The binder covers a mostly helical surface on a bacterial DUF6922 domain-containing protein, where hydrophobic side chains lie among polar and positively charged ones. Every structure and binding effect here is a computer prediction, presumably reasonable but never measured.

Target sequence: MQLSNTAFWDVDMAKMDEDQHADFIIARVFQYGLMSDIKAVIKHYDAQTINQALKNYRGLNRQTVNFAKVLGYL

Starting binder, an 84-residue miniprotein and the initial lead: NHLSKAEIAANVAALRKMAEEKAKELMADPSFTLAQKKEIVSALFEYLSGVIEDLRDGEITLDEAQKYISGIMEKLMELARDDQ

The two are predicted to dock like this:
Amino acid sequence: MQLSNTAFWDVDMAKMDEDQHADFIIARVFQYGLMSDIKAVIKHYDAQTINQALKNYRGLNRQTVNFAKVLGYL
Amino acid sequence: NHLSKAEIAANVAALRKMAEEKAKELMADPSFTLAQKKEIVSALFEYLSGVIEDLRDGEITLDEAQKYISGIMEKLMELARDDQ
């Protein structure tokens, strides 16, 4: 899975693990990522994983919550 | 409460009309299948319901709501095209 650094300005992306940090990756990409990043996340993770990541993340803005609801993840 | 009930209703009507115009433009676009068009329109109007709630609660302005409707339409169309 290849992601831009757009949603990850404050971390070392080389140290991110797609499995261990899935919740963080999904939430950051949905809130701040490019559409190419969002597509990559949707292709990589199943819907249940995305749903749990977005339900557990504190501080999603309204537009991100509405977007996720429309896609069926919330 | 900074807006009257009549002003809120006019803003909701304007927003709904904008979403209907976006849906009509999509239905005329030959680059999408009928199944894609149905999914995008359904998603658009579900998103519209959430935006209307925010508008009625005074959480966003009409200008912001219109920007969000345009933005969601672009996102939905791009996601649909990627499902080639």

All mutations are in the binder, and each variant is built on and compared with the current lead, the best design so far.

Problem. Tyr68, in the binder's third helix, packs against and hydrogen-bonds to target Gln63. Say whether p.Tyr68Phe hurts or helps binding.

Solution. It is predicted to hurt and is dropped. No reliable pose emerges. Phenylalanine keeps the ring but lacks the hydroxyl, suggesting that a polar tip suits the glutamine.

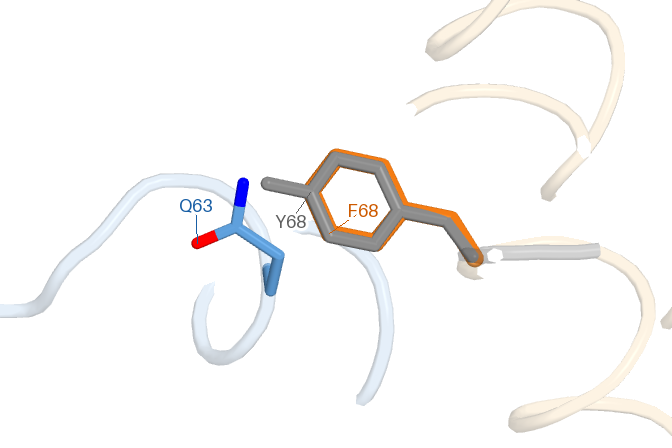
p.Tyr68Phe near target Gln63, overlaid on the earlier pose, with the old side chain gray, the new orange and target residues blue. Each close-up shows one of several predicted models, with close polar atoms joined by dashes; the description keeps to bonds found in a majority of the models.

Problem. Asp54, in the second helix, rests against target Arg62, while Glu78, in the third, touches target Met35 and salt-bridges to Lys39. Should p.Asp54Glu/p.Glu78Asp go into affinity maturation?

Solution. Yes; the pair boosts predicted binding and becomes the current lead. Glu54 adds a salt bridge to target Arg62 and a hydrogen bond to Gln63, while Asp78 retains only its salt bridge. Glu54's longer reach may explain the gain, though neither mutation is isolated.

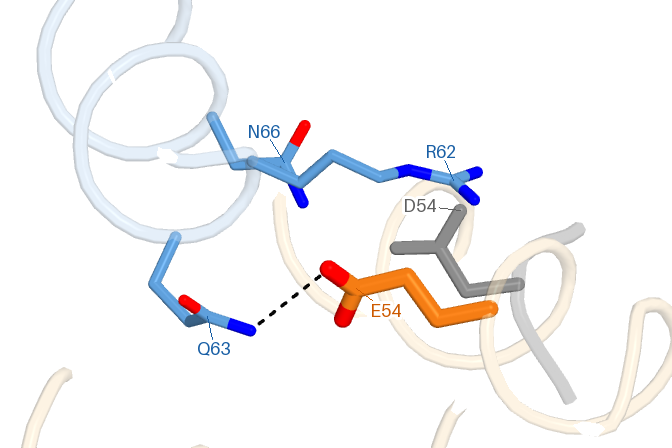
p.Asp54Glu with target Arg62, Gln63 and Asn66.

Problem. Second-helix Tyr47 lies against target Asn66, Phe67 and Val70. Would p.Tyr47Leu tighten or loosen the grip?

Solution. Loosen it greatly, by prediction, so Tyr47 stays. The variant has no dependable placement. Leucine probably cannot cover this patch as a broad aromatic ring does.

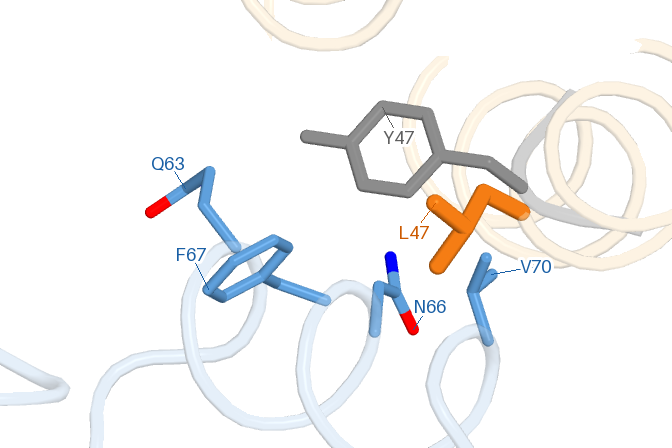
p.Tyr47Leu overlaid on the earlier pose, with target Gln63, Asn66, Phe67 and Val70.

Problem. Second-helix Glu46 touches target Val70, and third-helix Lys75 lies across target Met35 and Phe67. Does p.Glu46Asn/p.Lys75Arg hurt or help?

Solution. It hurts predicted binding badly and is discarded. The pose is uncertain. Asparagine is shorter and less suited to helices than glutamate, and arginine is bulkier than lysine, so either could be responsible.

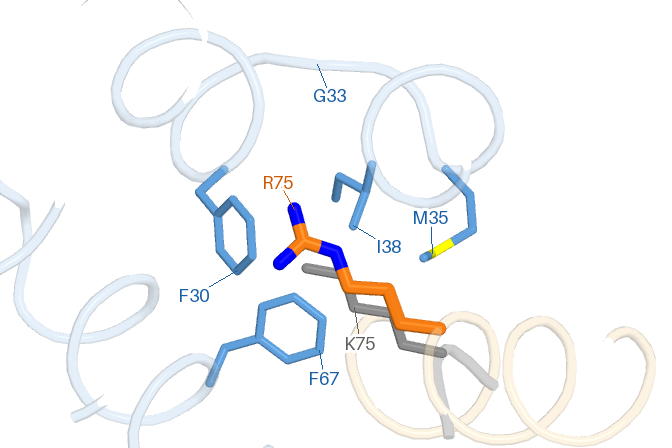
p.Lys75Arg with target Phe30, Gly33, Met35, Ile38 and Phe67.

Problem. Val51, in the second helix, only grazes target Asn66. Should p.Val51Arg be carried forward?

Solution. No; it seems to undermine modelled binding severely. No convincing complex forms. A long, charged side chain may fit poorly where a compact hydrophobic one sat.

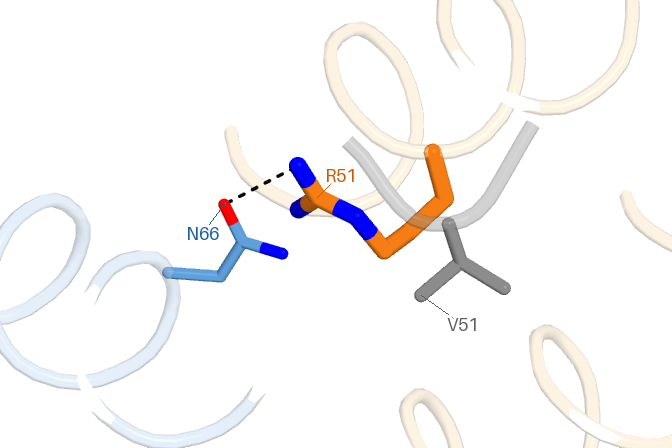
p.Val51Arg beside target Asn66.

Problem. Asp82, at the end of the third helix, touches target Lys39 and salt-bridges to target Lys43. Would p.Asp82Pro tighten or loosen the grip?

Solution. Neither, likely; the prediction hardly moves and the lead stands. Pro82 makes no lasting target contact, but binder Asp78 gains packing on target Met35 and a backbone hydrogen bond with Lys39. These may compensate, and proline presumably disturbs little so near the terminus.

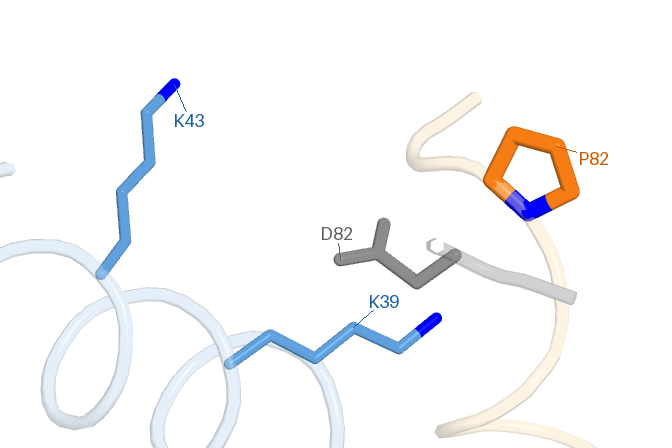
p.Asp82Pro with target Lys39 and Lys43.

Problem. Lys75 still lies across target Met35 and Phe67. Say whether p.Lys75Arg alone hurts or helps.

Solution. It helps predicted binding and joins the current lead. Arginine touches the same residues, perhaps covering sulfur and aromatic ring better with its flat guanidinium group. This points to Asn46 as the trouble in the earlier pair.

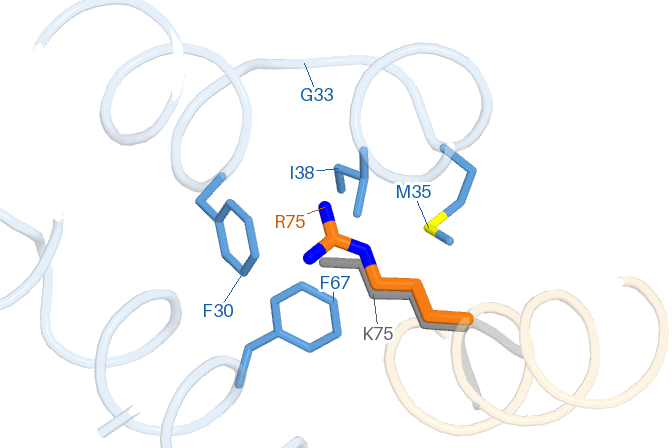
p.Lys75Arg with target Phe30, Gly33, Met35, Ile38 and Phe67.

Problem. Glu46 touches target Val70, and Tyr68 hydrogen-bonds to target Gln63. Should p.Glu46Pro/p.Tyr68Phe advance?

Solution. No; computed binding falls sharply, with no trustworthy pose. Phe68 was already unfavorable alone, and proline may add to the damage by distorting the second helix.

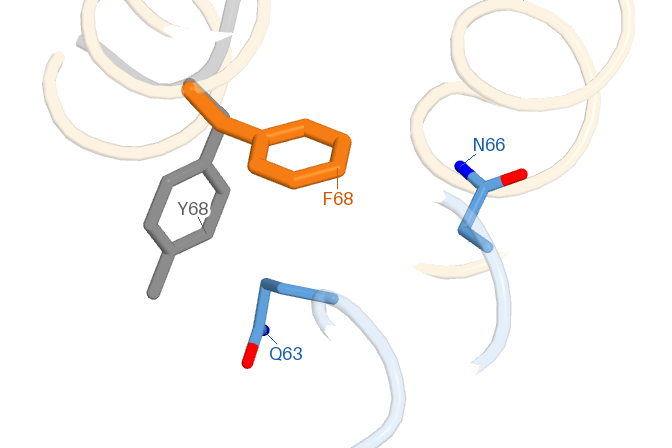
p.Tyr68Phe overlaid on the earlier pose, with target Gln63 and Asn66.

Problem. Val51 just brushes target Asn66. Would p.Val51Ser tighten or loosen the grip?

Solution. It is expected to loosen it greatly, so Val51 stays. The pose is again unresolved. Target contacts explain little, but since both large arginine and small serine fare badly, valine may provide hydrophobic packing that supports the binder's own helices.

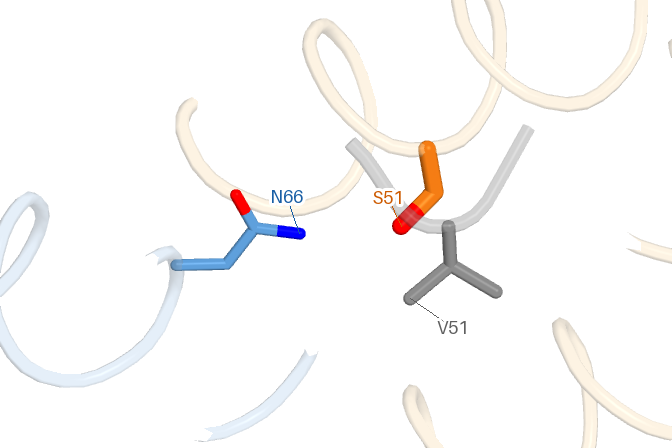
p.Val51Ser beside target Asn66.

Problem. Second-helix Asp57 salt-bridges to target Arg62, and Asp82 touches target Lys39. Does p.Asp57Thr/p.Asp82Glu hurt or help?

Solution. It hurts heavily in the prediction, gives no settled pose and is rejected. Threonine cannot form the salt bridge, making it the likelier cause given that position 82 tolerated proline, though the effects are not separated.

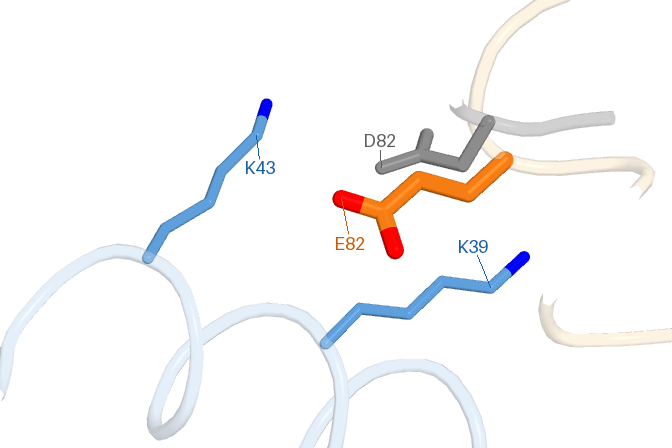
p.Asp82Glu with target Lys39 and Lys43.

Problem. Glu46 meets target Val70, while third-helix Leu79 nestles against target Met35 and Leu71. Should p.Glu46Leu/p.Leu79Met go into affinity maturation?

Solution. No; it seems to weaken modelled binding. Both new residues keep their predecessors' partners, so the contacts do not explain the loss.

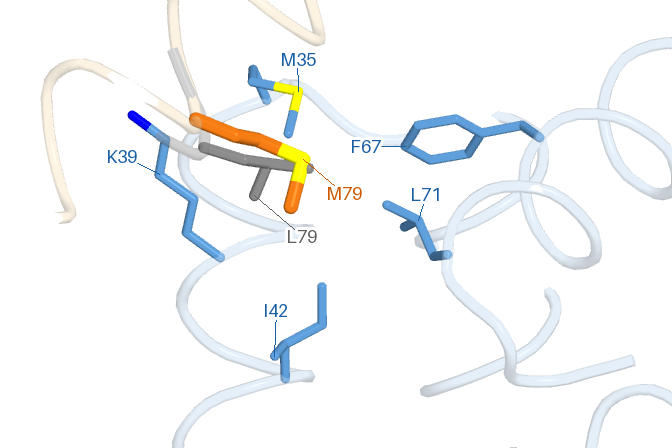
p.Leu79Met with target Met35, Lys39, Ile42, Phe67 and Leu71.

Problem. Glu46 rests on target Val70 and Asp82 on target Lys39. Would p.Glu46Asp/p.Asp82Thr tighten or loosen the grip?

Solution. Loosen it markedly, the prediction suggests, and the lead is unchanged. The binder finds no clear position. Aspartate keeps the charge at 46 but may lack glutamate's reach and helix preference; Thr82 could also contribute.

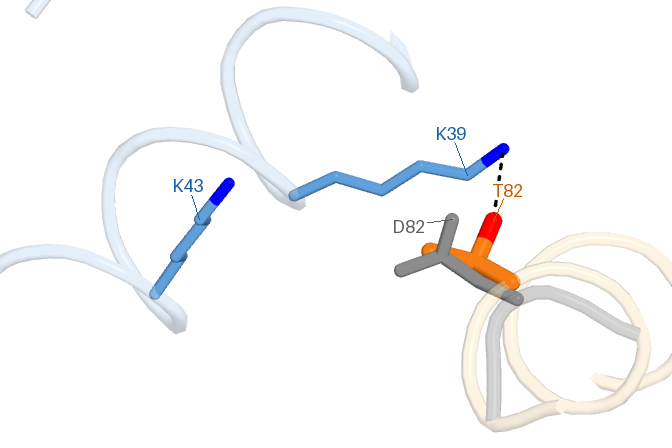
p.Asp82Thr with target Lys39 and Lys43.

Problem. Second-helix Ala43 scarcely reaches target Val70, and Asp78 touches and salt-bridges to target Lys39. Say whether p.Ala43Met/p.Asp78Tyr hurts or helps.

Solution. It is predicted to hurt greatly and is set aside. Met43 now packs against target Val70, and Tyr78 against target Met35, Ser36 and Lys39, but the salt bridge is gone. The added packing may not repay the lost charge pairing, although either mutation could be at fault.

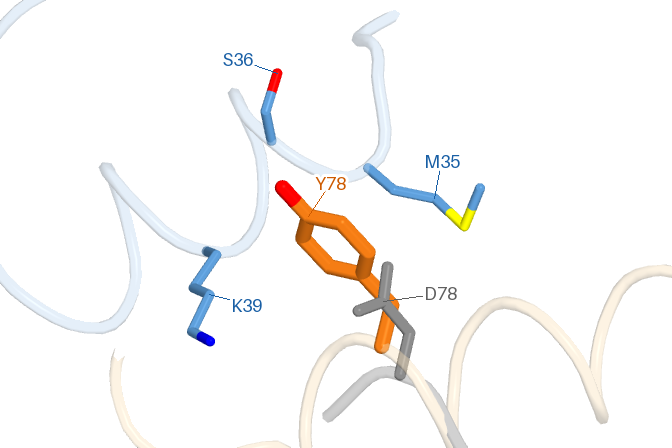
p.Asp78Tyr with target Met35, Ser36 and Lys39.

Problem. Glu46 contacts target Val70, and third-helix Ile72 contacts target Phe67. Should p.Glu46Asp/p.Ile72Lys be kept?

Solution. No; expected binding drops steeply, without a credible pose. Lysine puts a charge where a branched hydrocarbon met the ring, a plausible penalty, but Asp46 also featured in an earlier loss.

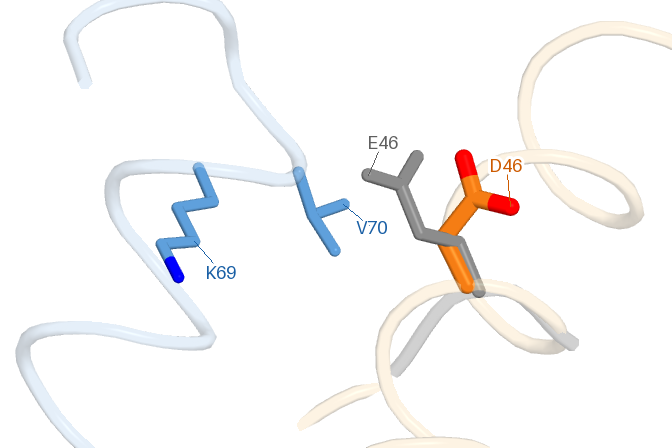
p.Glu46Asp overlaid on the earlier pose, with target Lys69 and Val70.

Problem. Glu46 touches target Val70, while Glu54 lies on target Arg62 and hydrogen-bonds to Gln63. Would p.Glu46Arg/p.Glu54Asp tighten or loosen the grip?

Solution. Loosen it substantially, by prediction, so both glutamates stay. No firm pose appears. Arg46 might be repelled by nearby target Lys69, and the shorter Asp54 probably gives up the hydrogen bond.

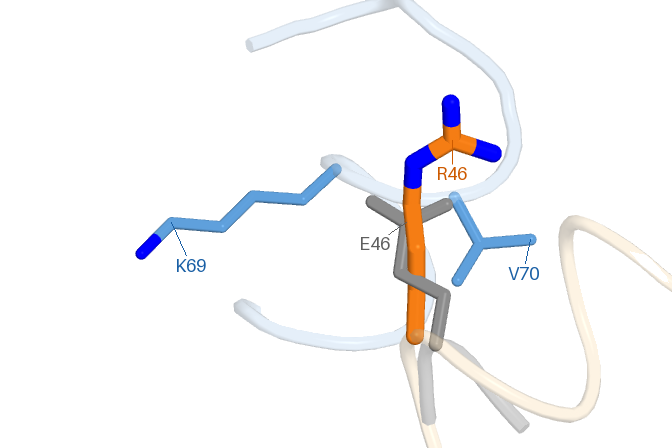
p.Glu46Arg with target Lys69 and Val70.

Problem. Glu54 engages target Arg62 and Gln63, and Arg75 covers target Met35 and Phe67. Does p.Glu54Arg/p.Arg75Asn hurt or help?

Solution. It hurts computed binding severely and is not kept. With the pose in doubt, two explanations remain: Arg54 faces a like charge, and Asn75 may be too short to cover the hydrophobic patch.

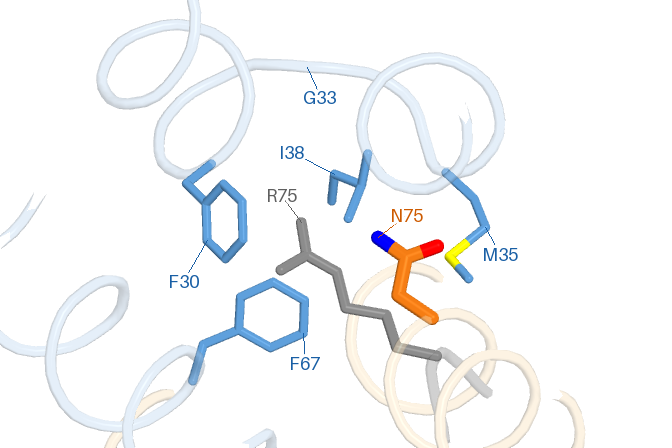
p.Arg75Asn with target Phe30, Gly33, Met35, Ile38 and Phe67.

Problem. Ala43 barely reaches target Val70, and Gln84, in the binder's tail, has no persistent target contact. Should p.Ala43Lys/p.Gln84Arg go into affinity maturation?

Solution. Yes; it seems to boost predicted binding and becomes the current lead. Binder Lys43 packs against target Val70, presumably through its hydrocarbon stem, while Arg84 stays unengaged. Yet Met43 also made that contact in a losing pair, and neither new mutation is tested alone, so the credit is uncertain.

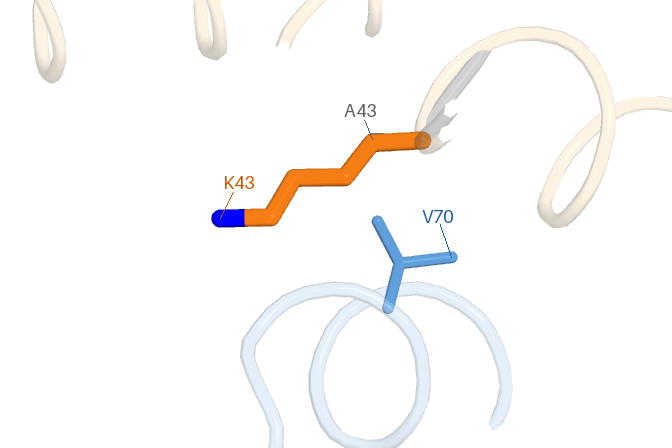
p.Ala43Lys beside target Val70.

The best design overall carries p.Ala43Lys/p.Asp54Glu/p.Lys75Arg/p.Glu78Asp/p.Gln84Arg. It is predicted to bind far better than the start, with a confidently modelled interface.

Final sequence: NHLSKAEIAANVAALRKMAEEKAKELMADPSFTLAQKKEIVSKLFEYLSGVIEELRDGEITLDEAQKYISGIMERLMDLARDDR

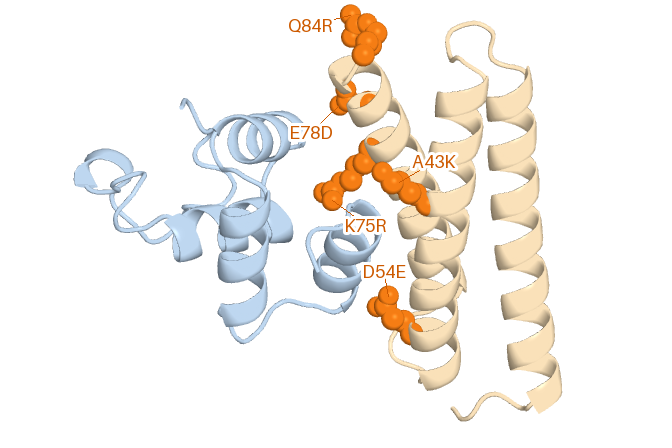
The whole final complex, with the target pale blue, the binder pale orange and side chains that differ from the start as orange spheres.

For this target, the predictions favor broad packing on the hydrophobic patch, flanked by acids. Binder Tyr47 spans target Asn66, Phe67 and Val70, and Arg75 covers Met35 and Phe67, supported by hydrophobic Ile72 and Leu79. The long side chains of binder Lys43 and Glu46 reach target Val70. Binder Glu54, Asp57 and loop residue Glu59 gather around target Arg62, while Asp78 pairs with target Lys39. Tyrosine is preferred at binder position 68, although its hydrogen bond to target Gln63 is absent from the final model. Position 82 appears more forgiving.

The predictions argue most directly against replacing either interface tyrosine as tried here, or putting a polar residue in place of Val51. Paired mutations also counsel caution about replacing Glu46, removing the acids facing target Arg62 and Lys39, introducing a charge at binder position 72 or shortening Arg75.